Engineer: The target is cytochrome c from Acidobacteriota.

Target sequence: MRALGFLFLACAAVAQAPSYQPVGSVSQIMLAMSYPMSDDLLYIERNPPKSDHDWTKLQYTALMLAESGNLLMIERLGVPKDKEGWIRDCKLLIDAGAAAYKAARAKDLNAILALNGQIVDSCTTCHADFRPGYRRRPPSTPPPAQ

Starting binder: GLDELFDKLYDRILEVLGVKKPDEHFGMMIEEYVAELIREFAERFPGDSPDELYDKIEKSEMFEYAIEQLREWLAARQ

Predicted complex (target, then binder):
């Protein structure tokens, strides 16, 4: 058994990890990336993709949604103290974006439409967990209009 | 408290936009504008009460920018 070889691997594993340099807050990432990208996916039927160029743009839309979830996991202004809950909810967003990315690569509009619930749930779960105590009216059926 | 300030700003934005019941997705965008407004002003004015912060925020160019952006989003949905 070569103890020296294991020691080098351990030292290499610990030697250096790059530090992250966050620029914006949680809310700025959501306003600049997460919201616009999820909005485009949720309202895809308003302007469905018709060309390979459109499908390529949709792939990058979905990719940016997923990667915004990774960016939100990096410590920045607005990340709450509950790191485990925060990471769990960011992964819901990543998973929704990654699924949409796979569907867009396959040019599968029906698969993207089927993801609407998952995309919305990734947003609402995180907001319910980390915007508690703020007045948020539950989804309700409005009274019938007269 | 800051939770009450959040609710007041959220309701004020709905009033200014003329929106009674935003869909959940749009409502979450409003929440993020309110969160960013509070974060910025609480950092700049750490001694202010929630009422003092509300008054500063509501009169700010940052608030007017948020309203302008939200109106553009609403118009794009038509």
């Amino acid at each position: 058994m070569r103890a020296l070889g294991f020691l080098f691997l351990a030292c290499a594993a610990v030697a250096q990890a790059p530090s992250y340099q966050p620029v914006g807050s949680v809310s700025q990432i959501m306003l600049a990336m997460s919201y616009p990208m999820s909005d485009d996916l949720l309202y895809i039927e308003r302007n469905p993709p018709k060309s390979d160029h459109d499908w390529t743009k949709l792939q990058y839309t979905a990719l940016m949604l997923a990667e915004s979830g990774n960016l939100l996991m990096i410590e920045r202004l607005g990340v709450p103290k509950d790191k485990e809950g925060w990471i769990r909810d960011c992964k819901l967003l990543i998973d929704a974006g990654a699924a949409a990315y796979k569907a867009a690569r396959a040019k599968d509009l029906n698969a993207i439409l089927a993801l609407n619930g998952q995309i919305v749930d990734s947003c609402t779960t995180c907001h319910a967990d980390f915007r508690p105590g703020y007045r948020r009216r539950p989804p309700s059926t409005p009274p019938p209009a007269q | 408290g800051l939770d009450e300030l959040f609710d007041k700003l959220y309701d004020r934005i709905l009033e200014v936009l003329g929106v009674k019941k935003p869909d959940e997705h749009f409502g979450m965008m409003i929440e993020e504008y309110v969160a960013e407004l509070i974060r910025e002003f609480a950092e700049r004015f750490p001694g202010d009460s929630p009422d003092e912060l509300y008054d500063k925020i509501e009169k700010s160019e940052m608030f007017e920018y948020a309203i302008e952006q939200l109106r553009e989003w609403l118009a794009a949905r038509q």

All structures and binding effects here are model predictions, untested by any assay.

With D7E, D11S and H25N, is the binder predicted to bind more tightly than the starting design?

Analyst: No, predicted binding is far weaker, with no reliable pose. Binder H25, on helix 2, originally rests against target Y35, S38, D39 and L42 and hydrogen-bonds to S38. The two helix 1 aspartates contribute little contact, so losing the ring is the likeliest cause, though it isn't isolated.

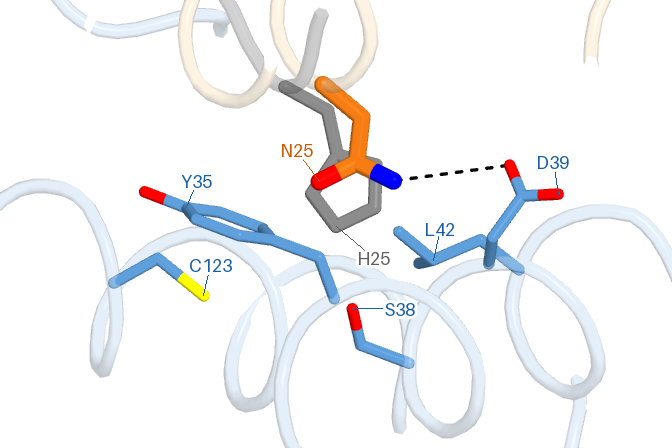
H25N beside target Y35, S38, D39 and L42, with the old side chain gray, the new one orange and target residues blue. Throughout, dashed lines are the polar contacts of just the one model drawn; the text goes by what most predictions agree on, which may be fewer bonds.

Engineer: Sort E24D, E36L and R77E together: stronger, weaker or unchanged?

Analyst: Much weaker, by prediction, and the binder cannot be confidently placed. The originals touch target T124, S25 and Q28, while binder R77, on helix 4, bonds to target Y35, Y43 and D39. Putting glutamate beside that aspartate could turn attraction into repulsion.

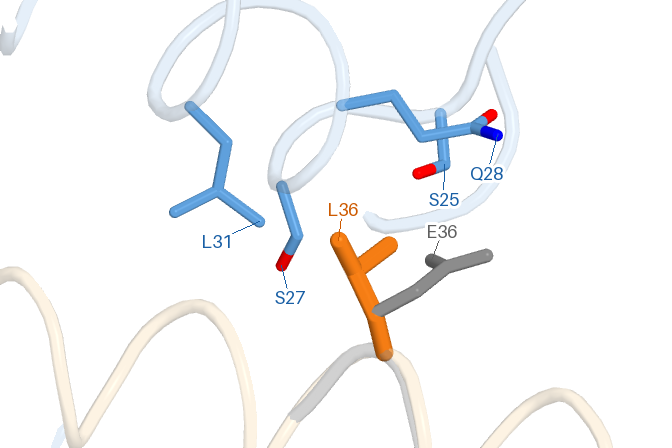
E36L overlaid on the earlier pose, near target S25, Q28 and L31.

Engineer: If we swap in A35V, R39E and A42V, does the hold change?

Analyst: Yes, it is predicted to improve, making this design the incumbent. All three lie on helix 2. V35 meets target R131, which alanine only grazes; E39 keeps the contact with target L77; V42 makes no lasting contact. The pose shifts, adding a salt bridge from binder D7 to target R137, so credit is hard to assign.

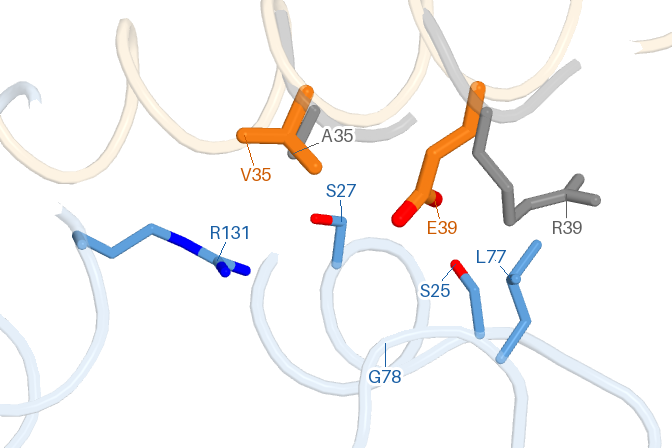
R39E and A35V with target S27, L77 and R131.

Engineer: Do D7E and Y10F bind more tightly than the incumbent?

Analyst: No, modelled binding is weaker, in a different pose. Binder D7 pairs with target R136 and R137, but the longer glutamate keeps only the R137 salt bridge. The ring at binder position 10 moves from R137 to R136. Either replacement could be responsible.

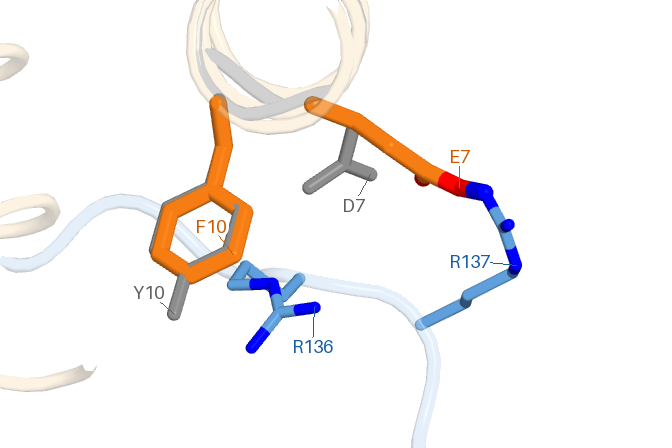
D7E and Y10F near target R136 and R137, with the old binder overlaid on the variant's pose.

Engineer: Which bin for D3H with E24K: stronger, weaker or unchanged?

Analyst: Far weaker, as computed. Binder H3 still touches target R136 but loses aspartate's salt bridge. Binder E24, early in helix 2, contacts target T124, Y134, P139 and T141, whereas lysine only brushes the first two. The salt bridge from binder R77 to target D39 also disappears.

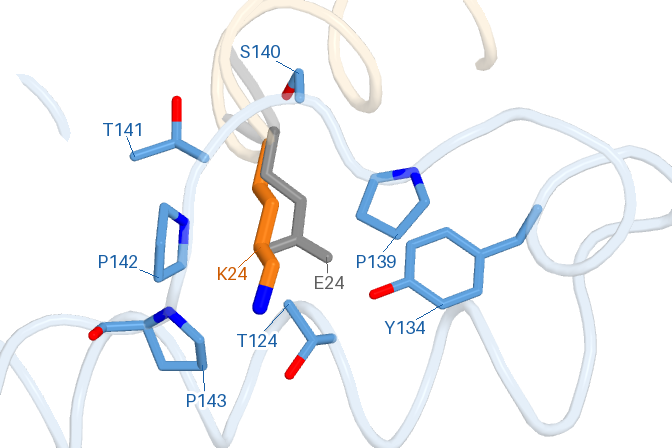
E24K with target T124, Y134, P139 and T141.

Engineer: Does the binder hold differently with D3N, D7E and M28A?

Analyst: Yes, it is expected to lose hold. Binder M28 nestles among target Y35, C123, T124, H127 and Y134, and alanine keeps none of these contacts. N3 and E7 also give up their salt bridges as the pose shifts, so lost packing and lost charge pairing may both matter.

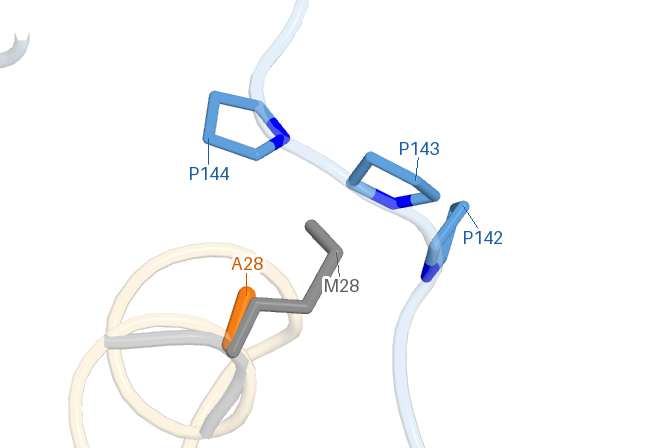
M28A near target P142, P143 and P144, with the old binder overlaid on the variant's pose.

Engineer: Is binding tighter with D11N, E24R and E36F?

Analyst: No, predicted binding is essentially unchanged, and the incumbent stays. Binder N11 drops the salt bridge to target R137, R24 retains only target T124, and F36 covers target Q28 and L31 without glutamate's hydrogen bond. New contacts with target S27 may compensate. Position 24 can apparently accept a positive charge, at least in this combination.

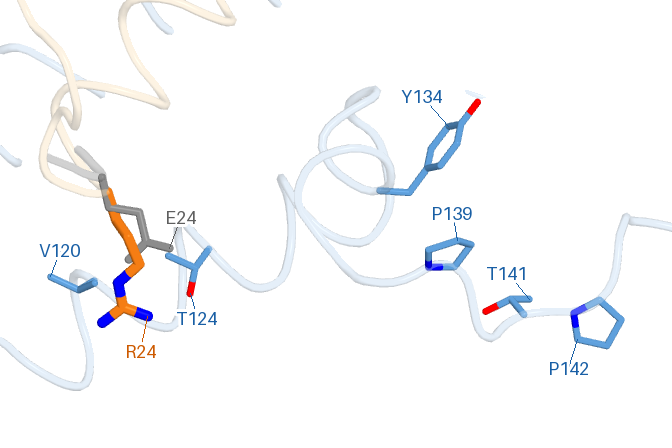
E24R with target T124, Y134, P139 and T141.

Engineer: Stronger, weaker or unchanged for Y10Q with E32R?

Analyst: Much weaker in the model, with no dependable pose. Binder Y10 leans on target R137. Binder E32, midway along helix 2, hydrogen-bonds to target S27, lies against M30, L31, Y35 and H127, and pairs with R131. Arginine would face a like charge there, a plausible cause.

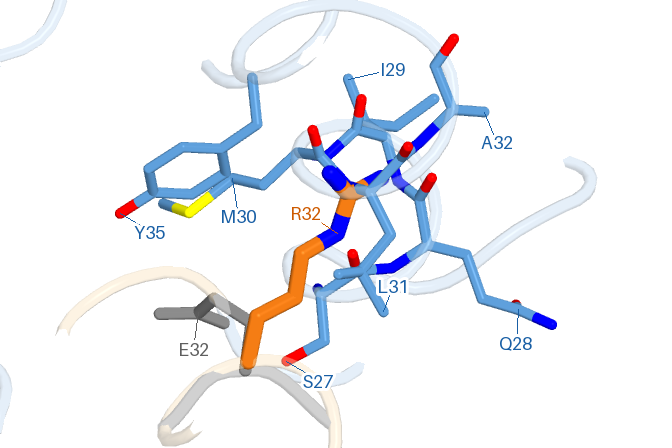
E32R overlaid on the earlier pose, among target S27, M30, L31 and Y35.

Engineer: Would swapping in E24Y and W73F alter the hold?

Analyst: Yes, the predicted hold falls sharply, and the pose becomes uncertain. Tyrosine puts a bulky ring where binder E24 hydrogen-bonds to target Y134, and phenylalanine shrinks the helix 4 side chain lying on target P36 and D39. The contacts cannot say which matters more.

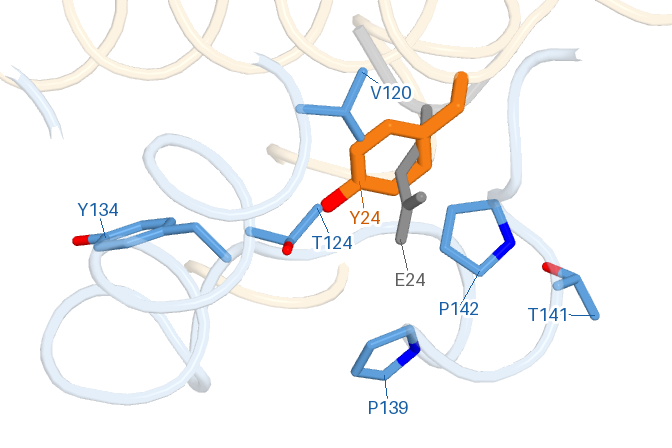
E24Y with target T124, Y134 and P139.

Engineer: Do E31S and E32Y give tighter binding than the incumbent?

Analyst: No, computed binding is weaker. Binder E31 hydrogen-bonds to target H127 and the Y134 backbone, while serine makes no steady contact. Y32 still meets target Y35 and H127 but loses the bonds to S27 and R131, and the pose shifts. This patch seems to suit long acidic side chains.

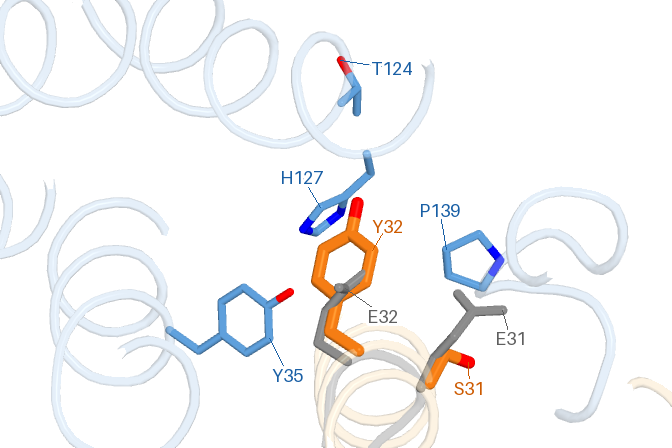
E32Y and E31S near target Y35, T124 and H127, with the old binder overlaid on the variant's pose.

Engineer: How would you sort M28F, Y33H and A76L?

Analyst: Far weaker, by prediction, with no trustworthy placement. Binder Y33 rests on target L31, and A76 only skims target R46. A rigid phenylalanine may fit poorly where flexible M28 lies between target Y35 and H127, but the other replacements could also contribute.

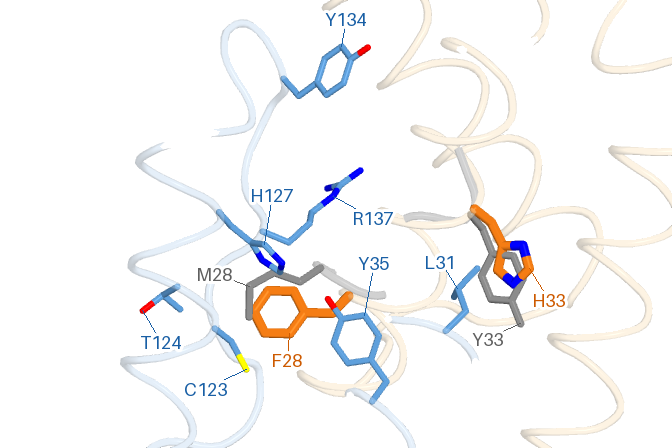
M28F and Y33H with target L31, Y35, C123 and H127.

Engineer: Does the hold change with D3Y, F6S and E31Y?

Analyst: Yes, the modelled hold drops steeply. On binder helix 1, Y3 loses the salt bridge to target R136 and S6 loses contact with target G133. Y31 lies against target R131, G133 and Y134 but makes none of glutamate's hydrogen bonds. Its packing apparently cannot offset the combined losses.

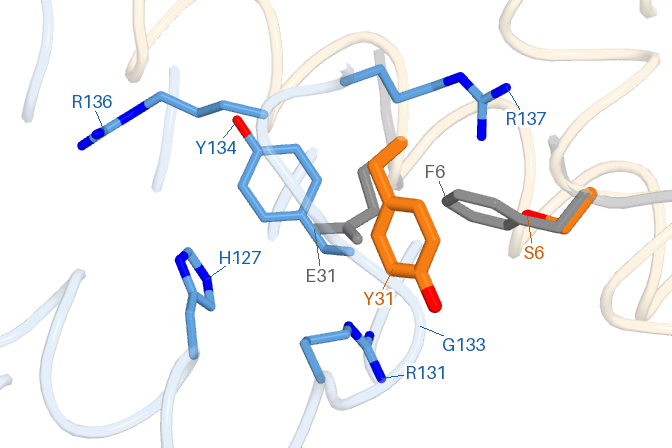
E31Y and F6S with target H127, R131, G133 and Y134.

Engineer: Does a design with D11W and E39F bind more tightly?

Analyst: No, it is predicted to bind more weakly. Binder W11 trades a salt bridge to target R137 for contact with P142, and F39 adds target G78 to its L77 contact. Binder D7 also loses R137, so the rings may not repay the lost charge pairs.

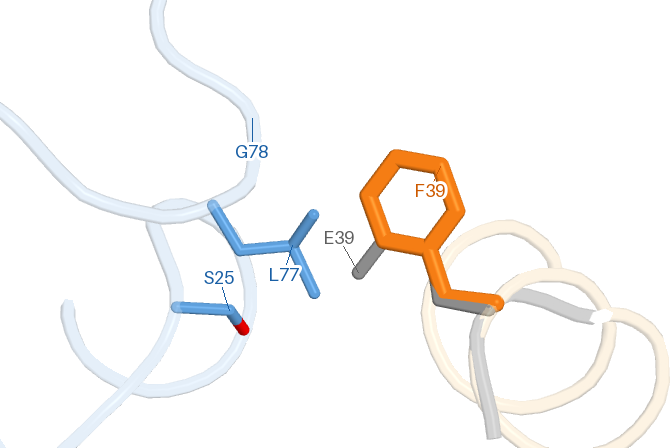
E39F with target S25, L77 and G78.

Engineer: Stronger, weaker or unchanged with F41H, W73R and A76I?

Analyst: Stronger, as computed, so this becomes the incumbent. Where tryptophan only lies against target P36 and D39, binder R73 forms salt bridges with D39 and D40. I76 reaches target D39 and Y43, which alanine does not. Binder position 41 stays off the interface. Helix 4 probably now complements this acidic patch better, though no replacement is tested alone.

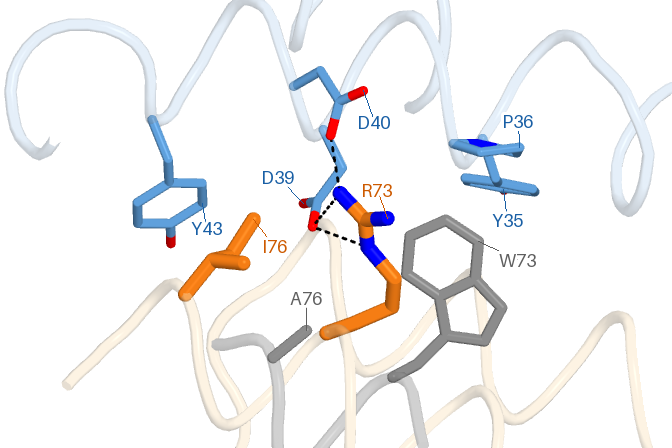
W73R and A76I with target P36, D39, D40 and Y43.

Engineer: If we swap in E36K and R77L, is the hold any different?

Analyst: Yes, the predicted hold loosens and the pose shifts. Binder K36 still touches target Q28 and L31 but loses the Q28 hydrogen bond. Binder L77 stays on target Y43 without arginine's hydrogen bond to it or salt bridge to D39. Since an earlier design tolerates losing that Q28 bond, R77L is the likelier cause.

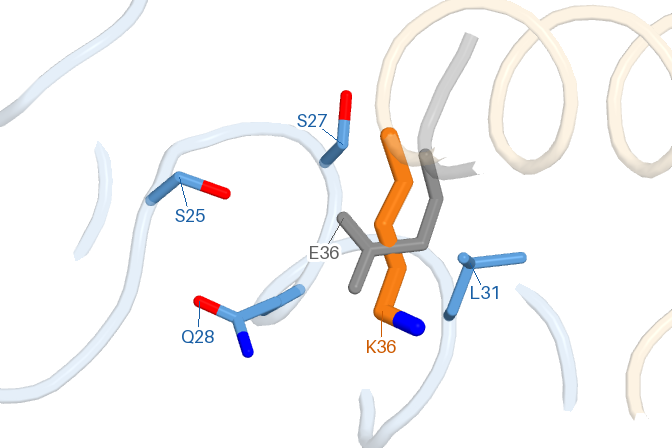
E36K with target S27, Q28 and L31.

Engineer: Do Y10D and V35Q bind more tightly than the incumbent?

Analyst: Yes, modelled binding is tighter, and both carry forward. Binder D10 exchanges tyrosine's contact with target R137 for salt bridges to R135 and R136. Q35 settles against target R131 and Y134, where valine by now makes only glancing contact. In the shifted pose, binder D11 also pairs with R135, although D7 loses R137. Extra negative charge plausibly suits this arginine-rich loop.

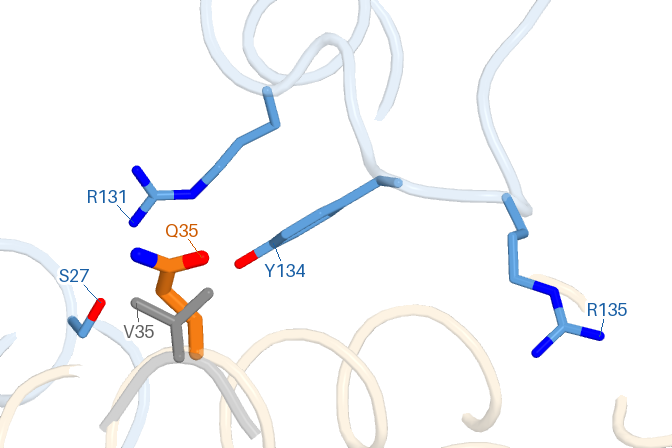
V35Q with target S27, R131, Y134 and R135.

Engineer: Which bin for F6T with I76Q?

Analyst: Much weaker, by prediction. Binder F6 rests on target Y134, and threonine loses that contact. Q76 gains a hydrogen bond to target D40 but gives up isoleucine's packing on D39 and Y43. Binder D11 also loses target R135. Both replacements remove nonpolar surface, which may explain the drop.

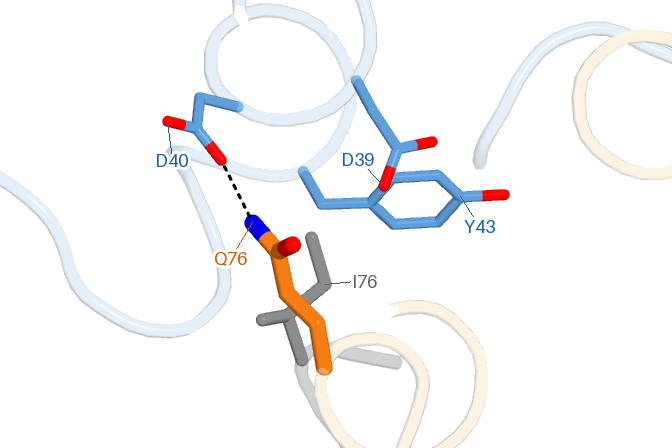
I76Q with target D39, D40 and Y43.

Engineer: Which design comes out best overall?

Analyst: The one carrying Y10D, A35Q, R39E, F41H, A42V, W73R and A76I. It is predicted to bind far better than the start, with a confidently modelled interface.

Final sequence: GLDELFDKLDDRILEVLGVKKPDEHFGMMIEEYVQELIEEHVERFPGDSPDELYDKIEKSEMFEYAIEQLRERLAIRQ

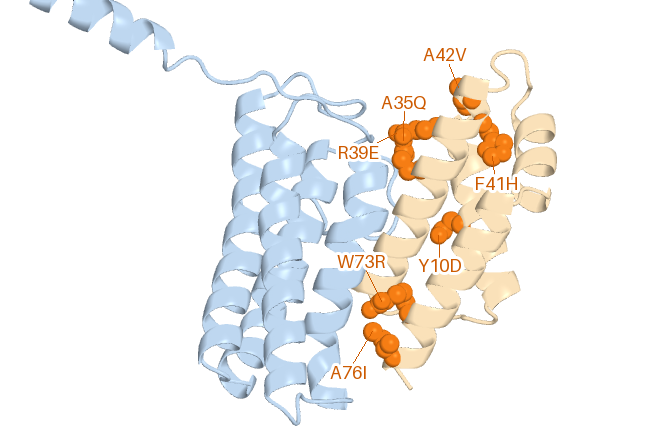
The final complex, with the target pale blue, the binder pale orange and side chains that differ from the start as orange spheres.

Engineer: What does this target want from a binder?

Analyst: The predictions favor a closely fitted helix 2: histidine at binder position 25 against target Y35, S38, D39 and L42, methionine at 28 against target Y35, C123, T124 and H127, and glutamates at 31 and 32 bonding to target R136, S27 and R131.

On either side, they favor complementary charge with some nonpolar packing. Binder D10 and D11 face the target's arginine loop, with binder F6 on target Y134. Binder R73 and R77 face the target's acidic D39 and D40 patch, with binder I76 on target Y43.

They disfavor designs that shrink binder positions 6, 25 or 28, put rings at 28, 31 or 32, reverse the charge at 32 or 77, or make 76 polar. Because every replacement comes in a combination, these single-position preferences remain inferences.